Designing an antibody Fv against a BON domain-containing protein

The target is a BON domain-containing protein from unclassified Alphaproteobacteria, and the sequence used here may be a single domain of it. The site of interest spans helical surface and neighbouring loops, with a mixture of aromatic, aliphatic and charged side chains.

Target sequence: MRTDAEIIKNVKYILENDPGLDATHILVDVKNGIVTLTGTVHSSTAKWMAKEAVKHVSGVREIIEELQIAPVL

The binder is an antibody Fv, made of the variable domains of a heavy chain (HC) and a light chain (LC).

Starting design: VH: QVQLQQSGPELVRPGVSVKISCKGSGYTFTKSSMHWVKQSHAKSLEWIGVFYIEHDYINYNQKFKGRATMTVDKSSSTAYMELARLTSEDSAIYYCARYRSDDDFNYAMDYWGQGTSVTVSS VL: DIVLTQSPASLAVSLGQRATISCRASESIVALYTNDRNWFQQKPGQPPKLLISAGSKRASGVPARFIGSGSGTDFSLNIHPVEEDDTAMYFCQQSMPRLVTFGGGTKLEIK

Residues are numbered sequentially along each chain, not by an antibody numbering scheme. All structures and binding effects described here are computed, and none has been measured.

In the starting model, HC Tyr52, His55 and Tyr57 of CDR-H2 gather around target Trp48, while CDR-H3 lies against target Lys55 and its neighbours. CDR-L1 reaches from target Tyr13 and Ile14 across to target His56, Val57 and Ser58. CDR-L3 meets target Asp18, Ala53 and His56. Each variant is made from the best design so far and compared with it.

Once HC p.Tyr107Phe is made, the binder is predicted to grip the target about as tightly as the starting design does. This CDR-H3 residue rests against target Lys55 and His56 with or without its hydroxyl, which suggests that the ring supplies the useful contact. The substitution is not kept.

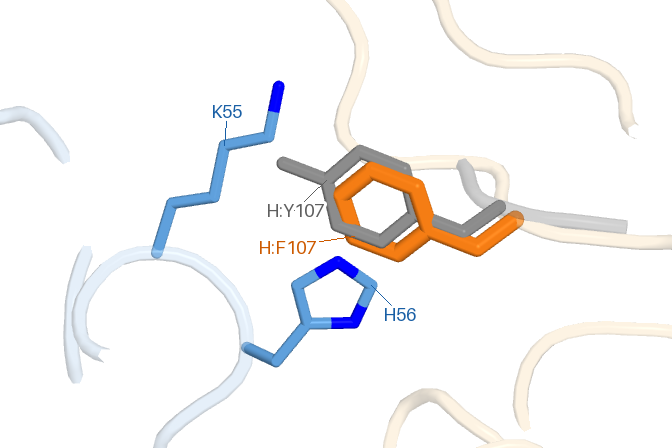
HC p.Tyr107Phe is shown with the old side chain in gray, the new one in orange, and target Lys55 and His56 in blue. Only one of the repeated predictions is pictured each time, with dashes for its possible hydrogen bonds; the text follows the consensus of the predictions, so the two can differ.

With LC p.Ala31Trp, predicted binding stays put. The CDR-L1 alanine makes a backbone hydrogen bond to target Arg2, whereas tryptophan finds no lasting contact. Elsewhere, HC Phe105 picks up target Ile63. A large side chain seems to offer little when it has no surface to settle on, and alanine stays.

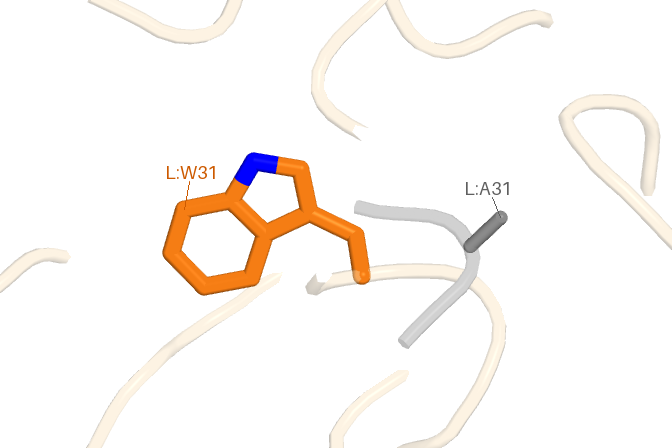
LC p.Ala31Trp is shown with the old binder laid onto the new pose.

As for HC p.Tyr52Leu, this variant is expected to bind the target more loosely. Leucine still touches target Trp48, as tyrosine does, but HC Tyr57 loses its own contact with that tryptophan, and LC Ala31 loses its hydrogen bond to target Arg2. A flat ring may support the CDR-H2 cluster better than a branched aliphatic group can. Tyrosine is retained.

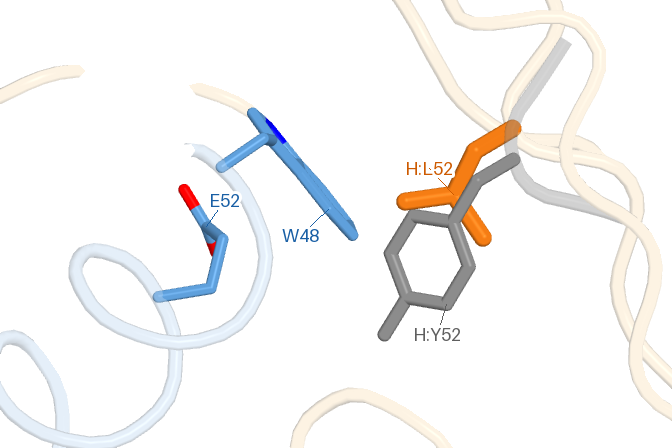
HC p.Tyr52Leu is shown beside target Trp48 and Glu52.

The HC p.Tyr52Trp variant's modelled binding parallels that of the best design so far. The indole takes over the tyrosine's contact with target Trp48. Read alongside the leucine result, this suggests that the position suits an aromatic ring but gains nothing from a larger one. The starting design stands.

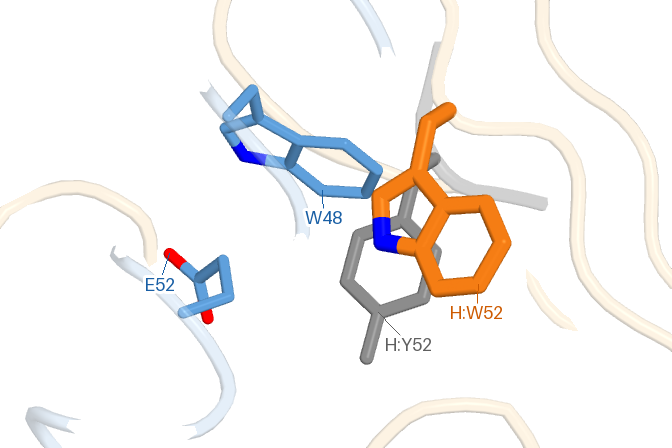
HC p.Tyr52Trp is shown beside target Trp48 and Glu52.

Once LC p.Leu32Ile is made, the binder is predicted to grip the target more tightly. Leucine at this CDR-L1 position lies against target Asn10, Tyr13 and Ile14, with its backbone hydrogen-bonded to target Ser58. Isoleucine preserves all of this and also reaches target Val57. The two side chains are isomers, so the likely explanation is shape: branching nearer the backbone appears to fit this largely hydrophobic patch better. This variant becomes the best design so far.

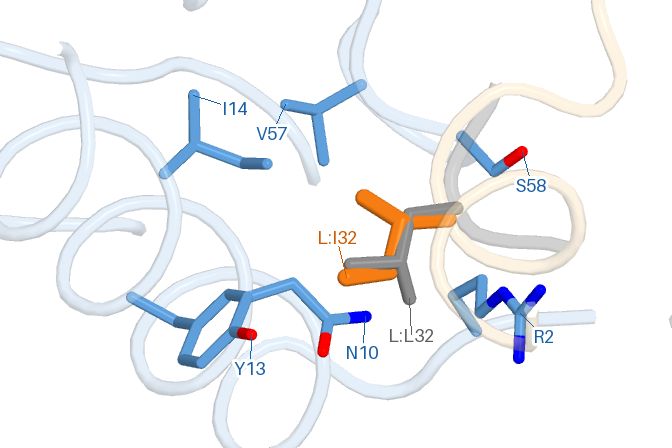
LC p.Leu32Ile is shown among target Arg2, Asn10, Tyr13, Ile14, Val57 and Ser58.

With HC p.Phe105Ile, computed binding goes down. The CDR-H3 phenylalanine spreads over target Lys55, Val60, Arg61 and Glu62, while isoleucine only grazes Lys55, Val60 and Arg61. HC Tyr107 gains a hydrogen bond to target Lys55, apparently too little to compensate. Lysine and arginine have long hydrocarbon stems beneath their charges, and a broad ring probably covers these better. The substitution is dropped.

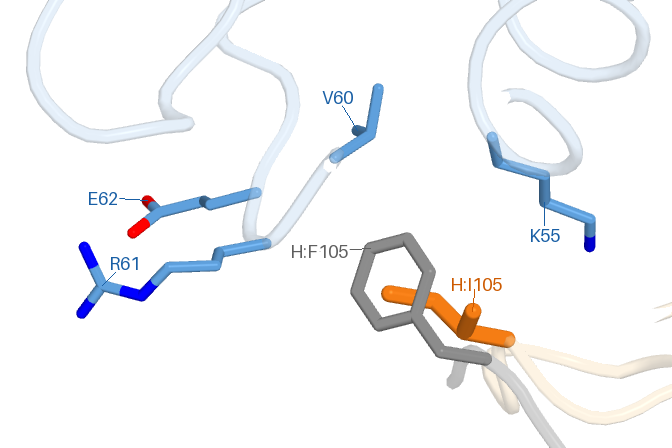
HC p.Phe105Ile is shown with target Lys55, Val60, Arg61 and Glu62.

As for LC p.Asp36Asn, the binder is predicted to hold the target more loosely. The CDR-L1 aspartate touches target His56 and hydrogen-bonds to it, but asparagine keeps no stable contact. LC Ile32 and Thr34 each lose a backbone hydrogen bond to target Ser58, although the threonine now leans on that serine. Since the amide is nearly the same size as the carboxylate, the difference probably lies in charge or in the ability to accept a hydrogen bond from histidine. Aspartate stays.

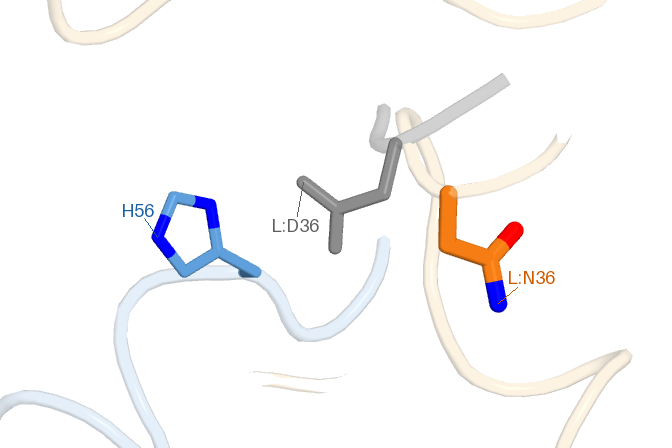
LC p.Asp36Asn is shown next to target His56.

The HC p.Phe105Ile + LC p.Asp36Gly variant underperforms the best design so far in predicted binding. Isoleucine keeps target Lys55 and Arg61 but gives up Val60 and Glu62, and glycine, having no side chain, scarcely meets target His56. LC Pro97 also leaves that histidine, and LC Ile32 and Thr34 again lose backbone hydrogen bonds to target Ser58. New hydrogen bonds form from the backbones of HC Asp102 and Asp104 to target Lys55, and from HC Tyr107 to target Glu52, without making up the loss. The isoleucine is already unfavorable alone, so the glycine's share is unknown. Neither is kept.

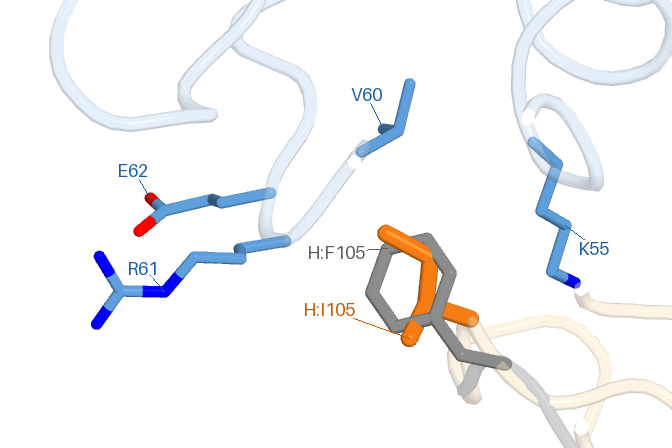
HC p.Phe105Ile, from the paired variant, is shown with target Lys55, Val60, Arg61 and Glu62.

Once HC p.His55Ile + LC p.Arg98Asn is made, the binder is expected to grip the target far more loosely. Beforehand, the CDR-H2 histidine sits against target Trp48 and hydrogen-bonds to it, and the CDR-L3 arginine forms a salt bridge with target Asp18. Neither replacement has the chemistry to reproduce those polar interactions. However, the variant cannot be placed reliably on the target, so there are no new contacts to interpret, and the loss cannot be assigned to either substitution. Both are discarded.

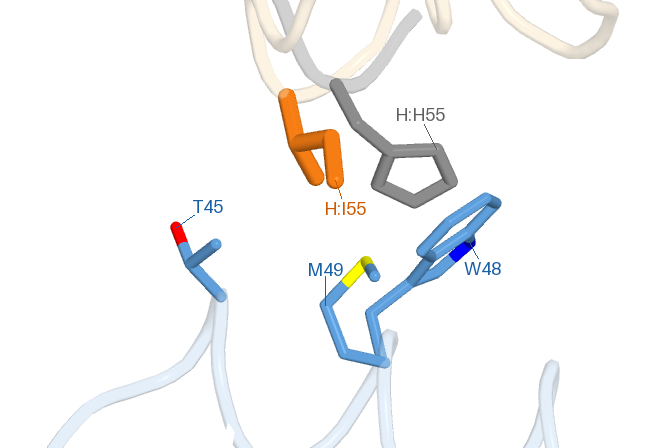
HC p.His55Ile is shown with target Thr45, Trp48 and Met49.

With LC p.Met96Ile, modelled binding stays about where it is. Neither side chain at this CDR-L3 position engages the target consistently. The neighbouring LC Pro97 gains contact with target Ala53, to no evident benefit, and methionine remains.

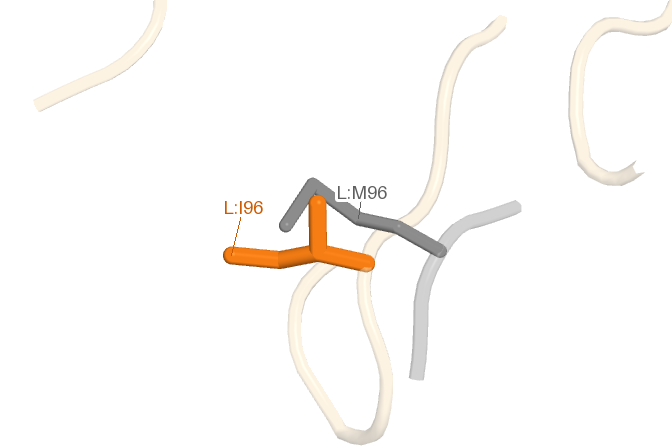
LC p.Met96Ile is shown, with no target residue near enough to draw.

As for HC p.Tyr107Trp, the variant is predicted to bind much like the best design so far. Tryptophan lies against target Lys55 and His56, just as tyrosine does. Tyrosine, phenylalanine and tryptophan thus seem interchangeable here, presumably because each offers an aromatic face. Tyrosine is kept.

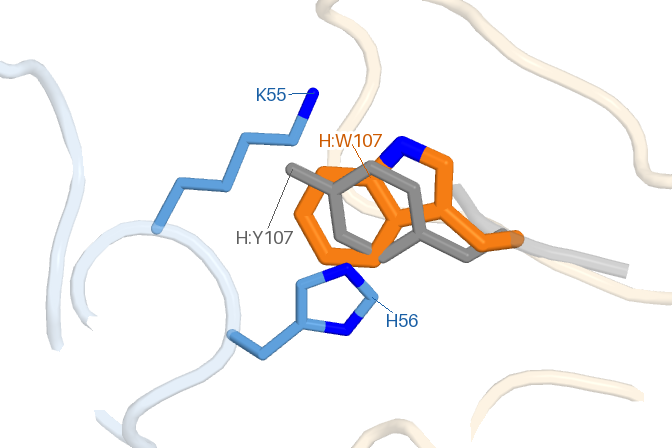
HC p.Tyr107Trp is shown beside target Lys55 and His56.

The LC p.Arg98Phe + LC p.Leu99Arg variant outperforms the best design so far in computed binding. LC position 98 gives up its salt bridge with target Asp18, and the new ring settles against target Trp48, Met49 and Glu52. LC Pro97 gains target Glu52 and Ala53, while HC Phe105 loses target Val60. LC position 99 has no persistent target contact before or after. An exposed salt bridge competes with water, so burying a ring against the helix may well be worth more. The contacts point to the phenylalanine, but neither substitution is tested alone. Both are carried forward in the new best design so far.

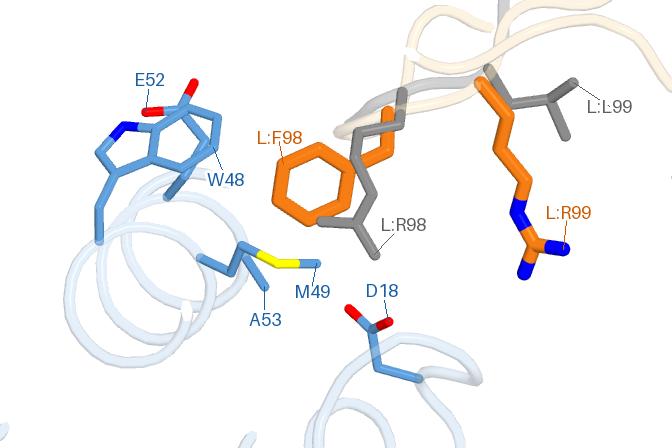
LC p.Arg98Phe + LC p.Leu99Arg is shown with target Asp18, Trp48, Met49, Glu52 and Ala53.

Once HC p.Tyr57Ile + LC p.Tyr33His is made, the predicted grip on the target is far looser. In CDR-H2, isoleucine keeps target Trp48 but trades Met49 for Thr45. In CDR-L1, the tyrosine fits against target Ile14, His56 and Val57 and hydrogen-bonds to the backbone of target Ala53, whereas histidine only brushes His56, Val57 and Ser58. LC Ile29 and Ile32 both lose target Ile14, and the latter also loses target Tyr13. In return, HC Phe105 regains target Val60, and the LC Ile32 backbone bonds to target Arg2. The shorter, more polar histidine may unsettle the hydrophobic packing of CDR-L1, though the HC substitution could contribute too. The pair is rejected.

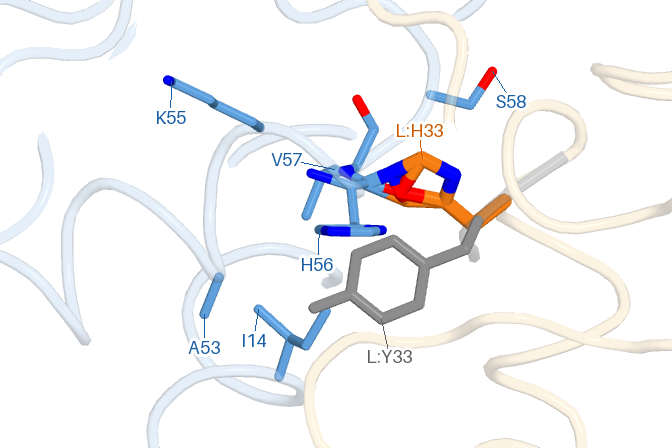
LC p.Tyr33His is shown among target Ile14, Ala53, Lys55, His56, Val57 and Ser58.

With HC p.Tyr52Phe + LC p.Phe98Tyr, predicted binding goes down. The HC ring sheds a hydroxyl and still touches target Trp48. The LC ring acquires one and keeps target Trp48 but loses Met49 and Glu52, while LC Pro97 comes away from target Glu52 and Ala53. HC Ser101 gains a hydrogen bond to target Lys55. The added hydroxyl may be hard to accommodate against the helix, but a cost from removing the HC hydroxyl cannot be excluded. Neither substitution is kept.

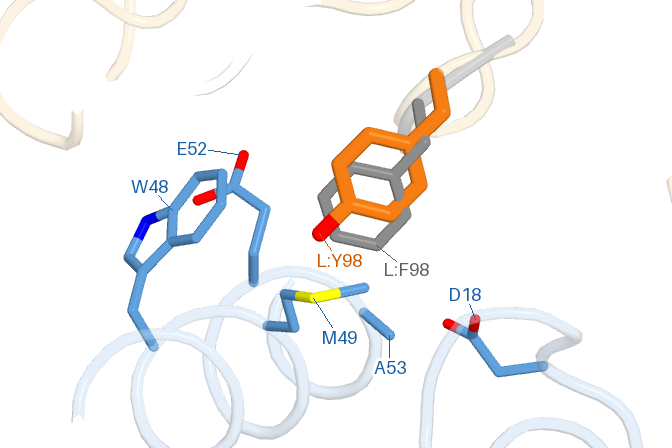
LC p.Phe98Tyr is shown with target Asp18, Trp48, Met49, Glu52 and Ala53.

As for HC p.Asp104Ser + LC p.Met96Ile, the variant is expected to bind about as well as the best design so far. Neither position, in CDR-H3 and CDR-L3 respectively, holds a steady contact with the target before or after. HC Phe105 loses target Arg61 and LC Ile29 loses target Tyr13, and the contacts do not explain why this costs so little. The pair is not adopted.

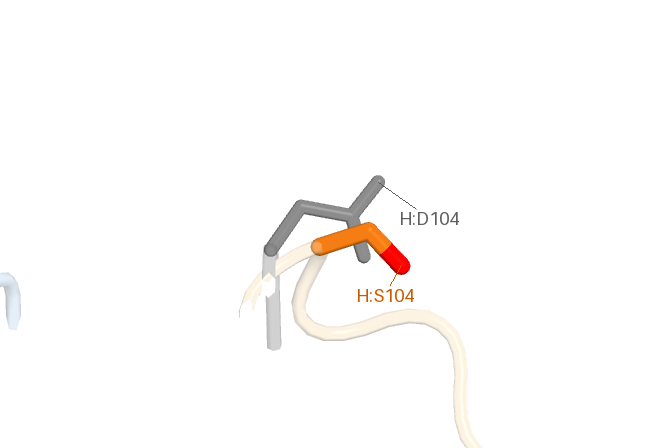
HC p.Asp104Ser is shown, with no target residue near enough to draw.

The best design overall carries LC p.Leu32Ile + LC p.Arg98Phe + LC p.Leu99Arg, with the HC unchanged. It is predicted to bind far better than the starting design, although confidence in its modelled interface is only moderate.

Final design: VH: QVQLQQSGPELVRPGVSVKISCKGSGYTFTKSSMHWVKQSHAKSLEWIGVFYIEHDYINYNQKFKGRATMTVDKSSSTAYMELARLTSEDSAIYYCARYRSDDDFNYAMDYWGQGTSVTVSS VL: DIVLTQSPASLAVSLGQRATISCRASESIVAIYTNDRNWFQQKPGQPPKLLISAGSKRASGVPARFIGSGSGTDFSLNIHPVEEDDTAMYFCQQSMPFRVTFGGGTKLEIK

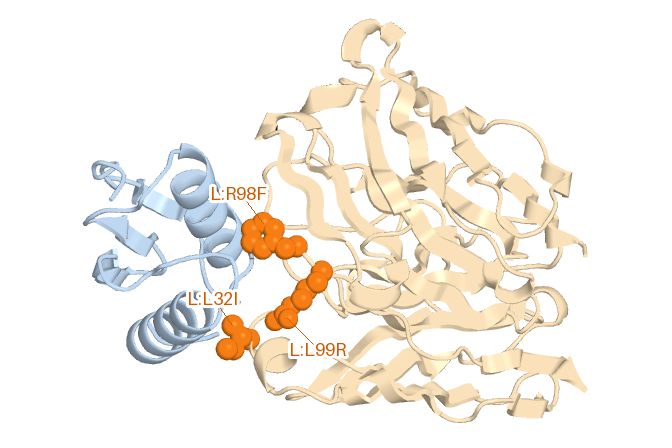
The whole final complex is shown with the target in pale blue, the binder in pale orange, and side chains that differ from the start as orange spheres.

Taken together, the predictions favor a binder that surrounds target Trp48 with rings: HC Tyr52, His55 and Tyr57, along with LC Phe98, whose benefit is seen only in company with LC Arg99. They also favor aromatic cover for target Lys55, with phenylalanine at HC position 105 and tyrosine, phenylalanine or tryptophan at HC position 107. The patch around target Ile14 and Val57 is best served by LC Ile32 beside LC Tyr33, with the CDR-L1 backbone hydrogen-bonded to target Ser58. Target His56 appears to prefer the carboxylate of LC Asp36.

The predictions argue against aliphatic replacements for the rings at HC positions 52 and 105, and against removing the acid at LC position 36. The largest predicted losses come from replacing HC His55 together with LC Arg98, and HC Tyr57 together with LC Tyr33. Tyrosine at LC position 98 is suspect as well, again on paired evidence. Extra bulk at LC position 31 and the substitutions tried at LC position 96 and HC position 104 bring no predicted gain.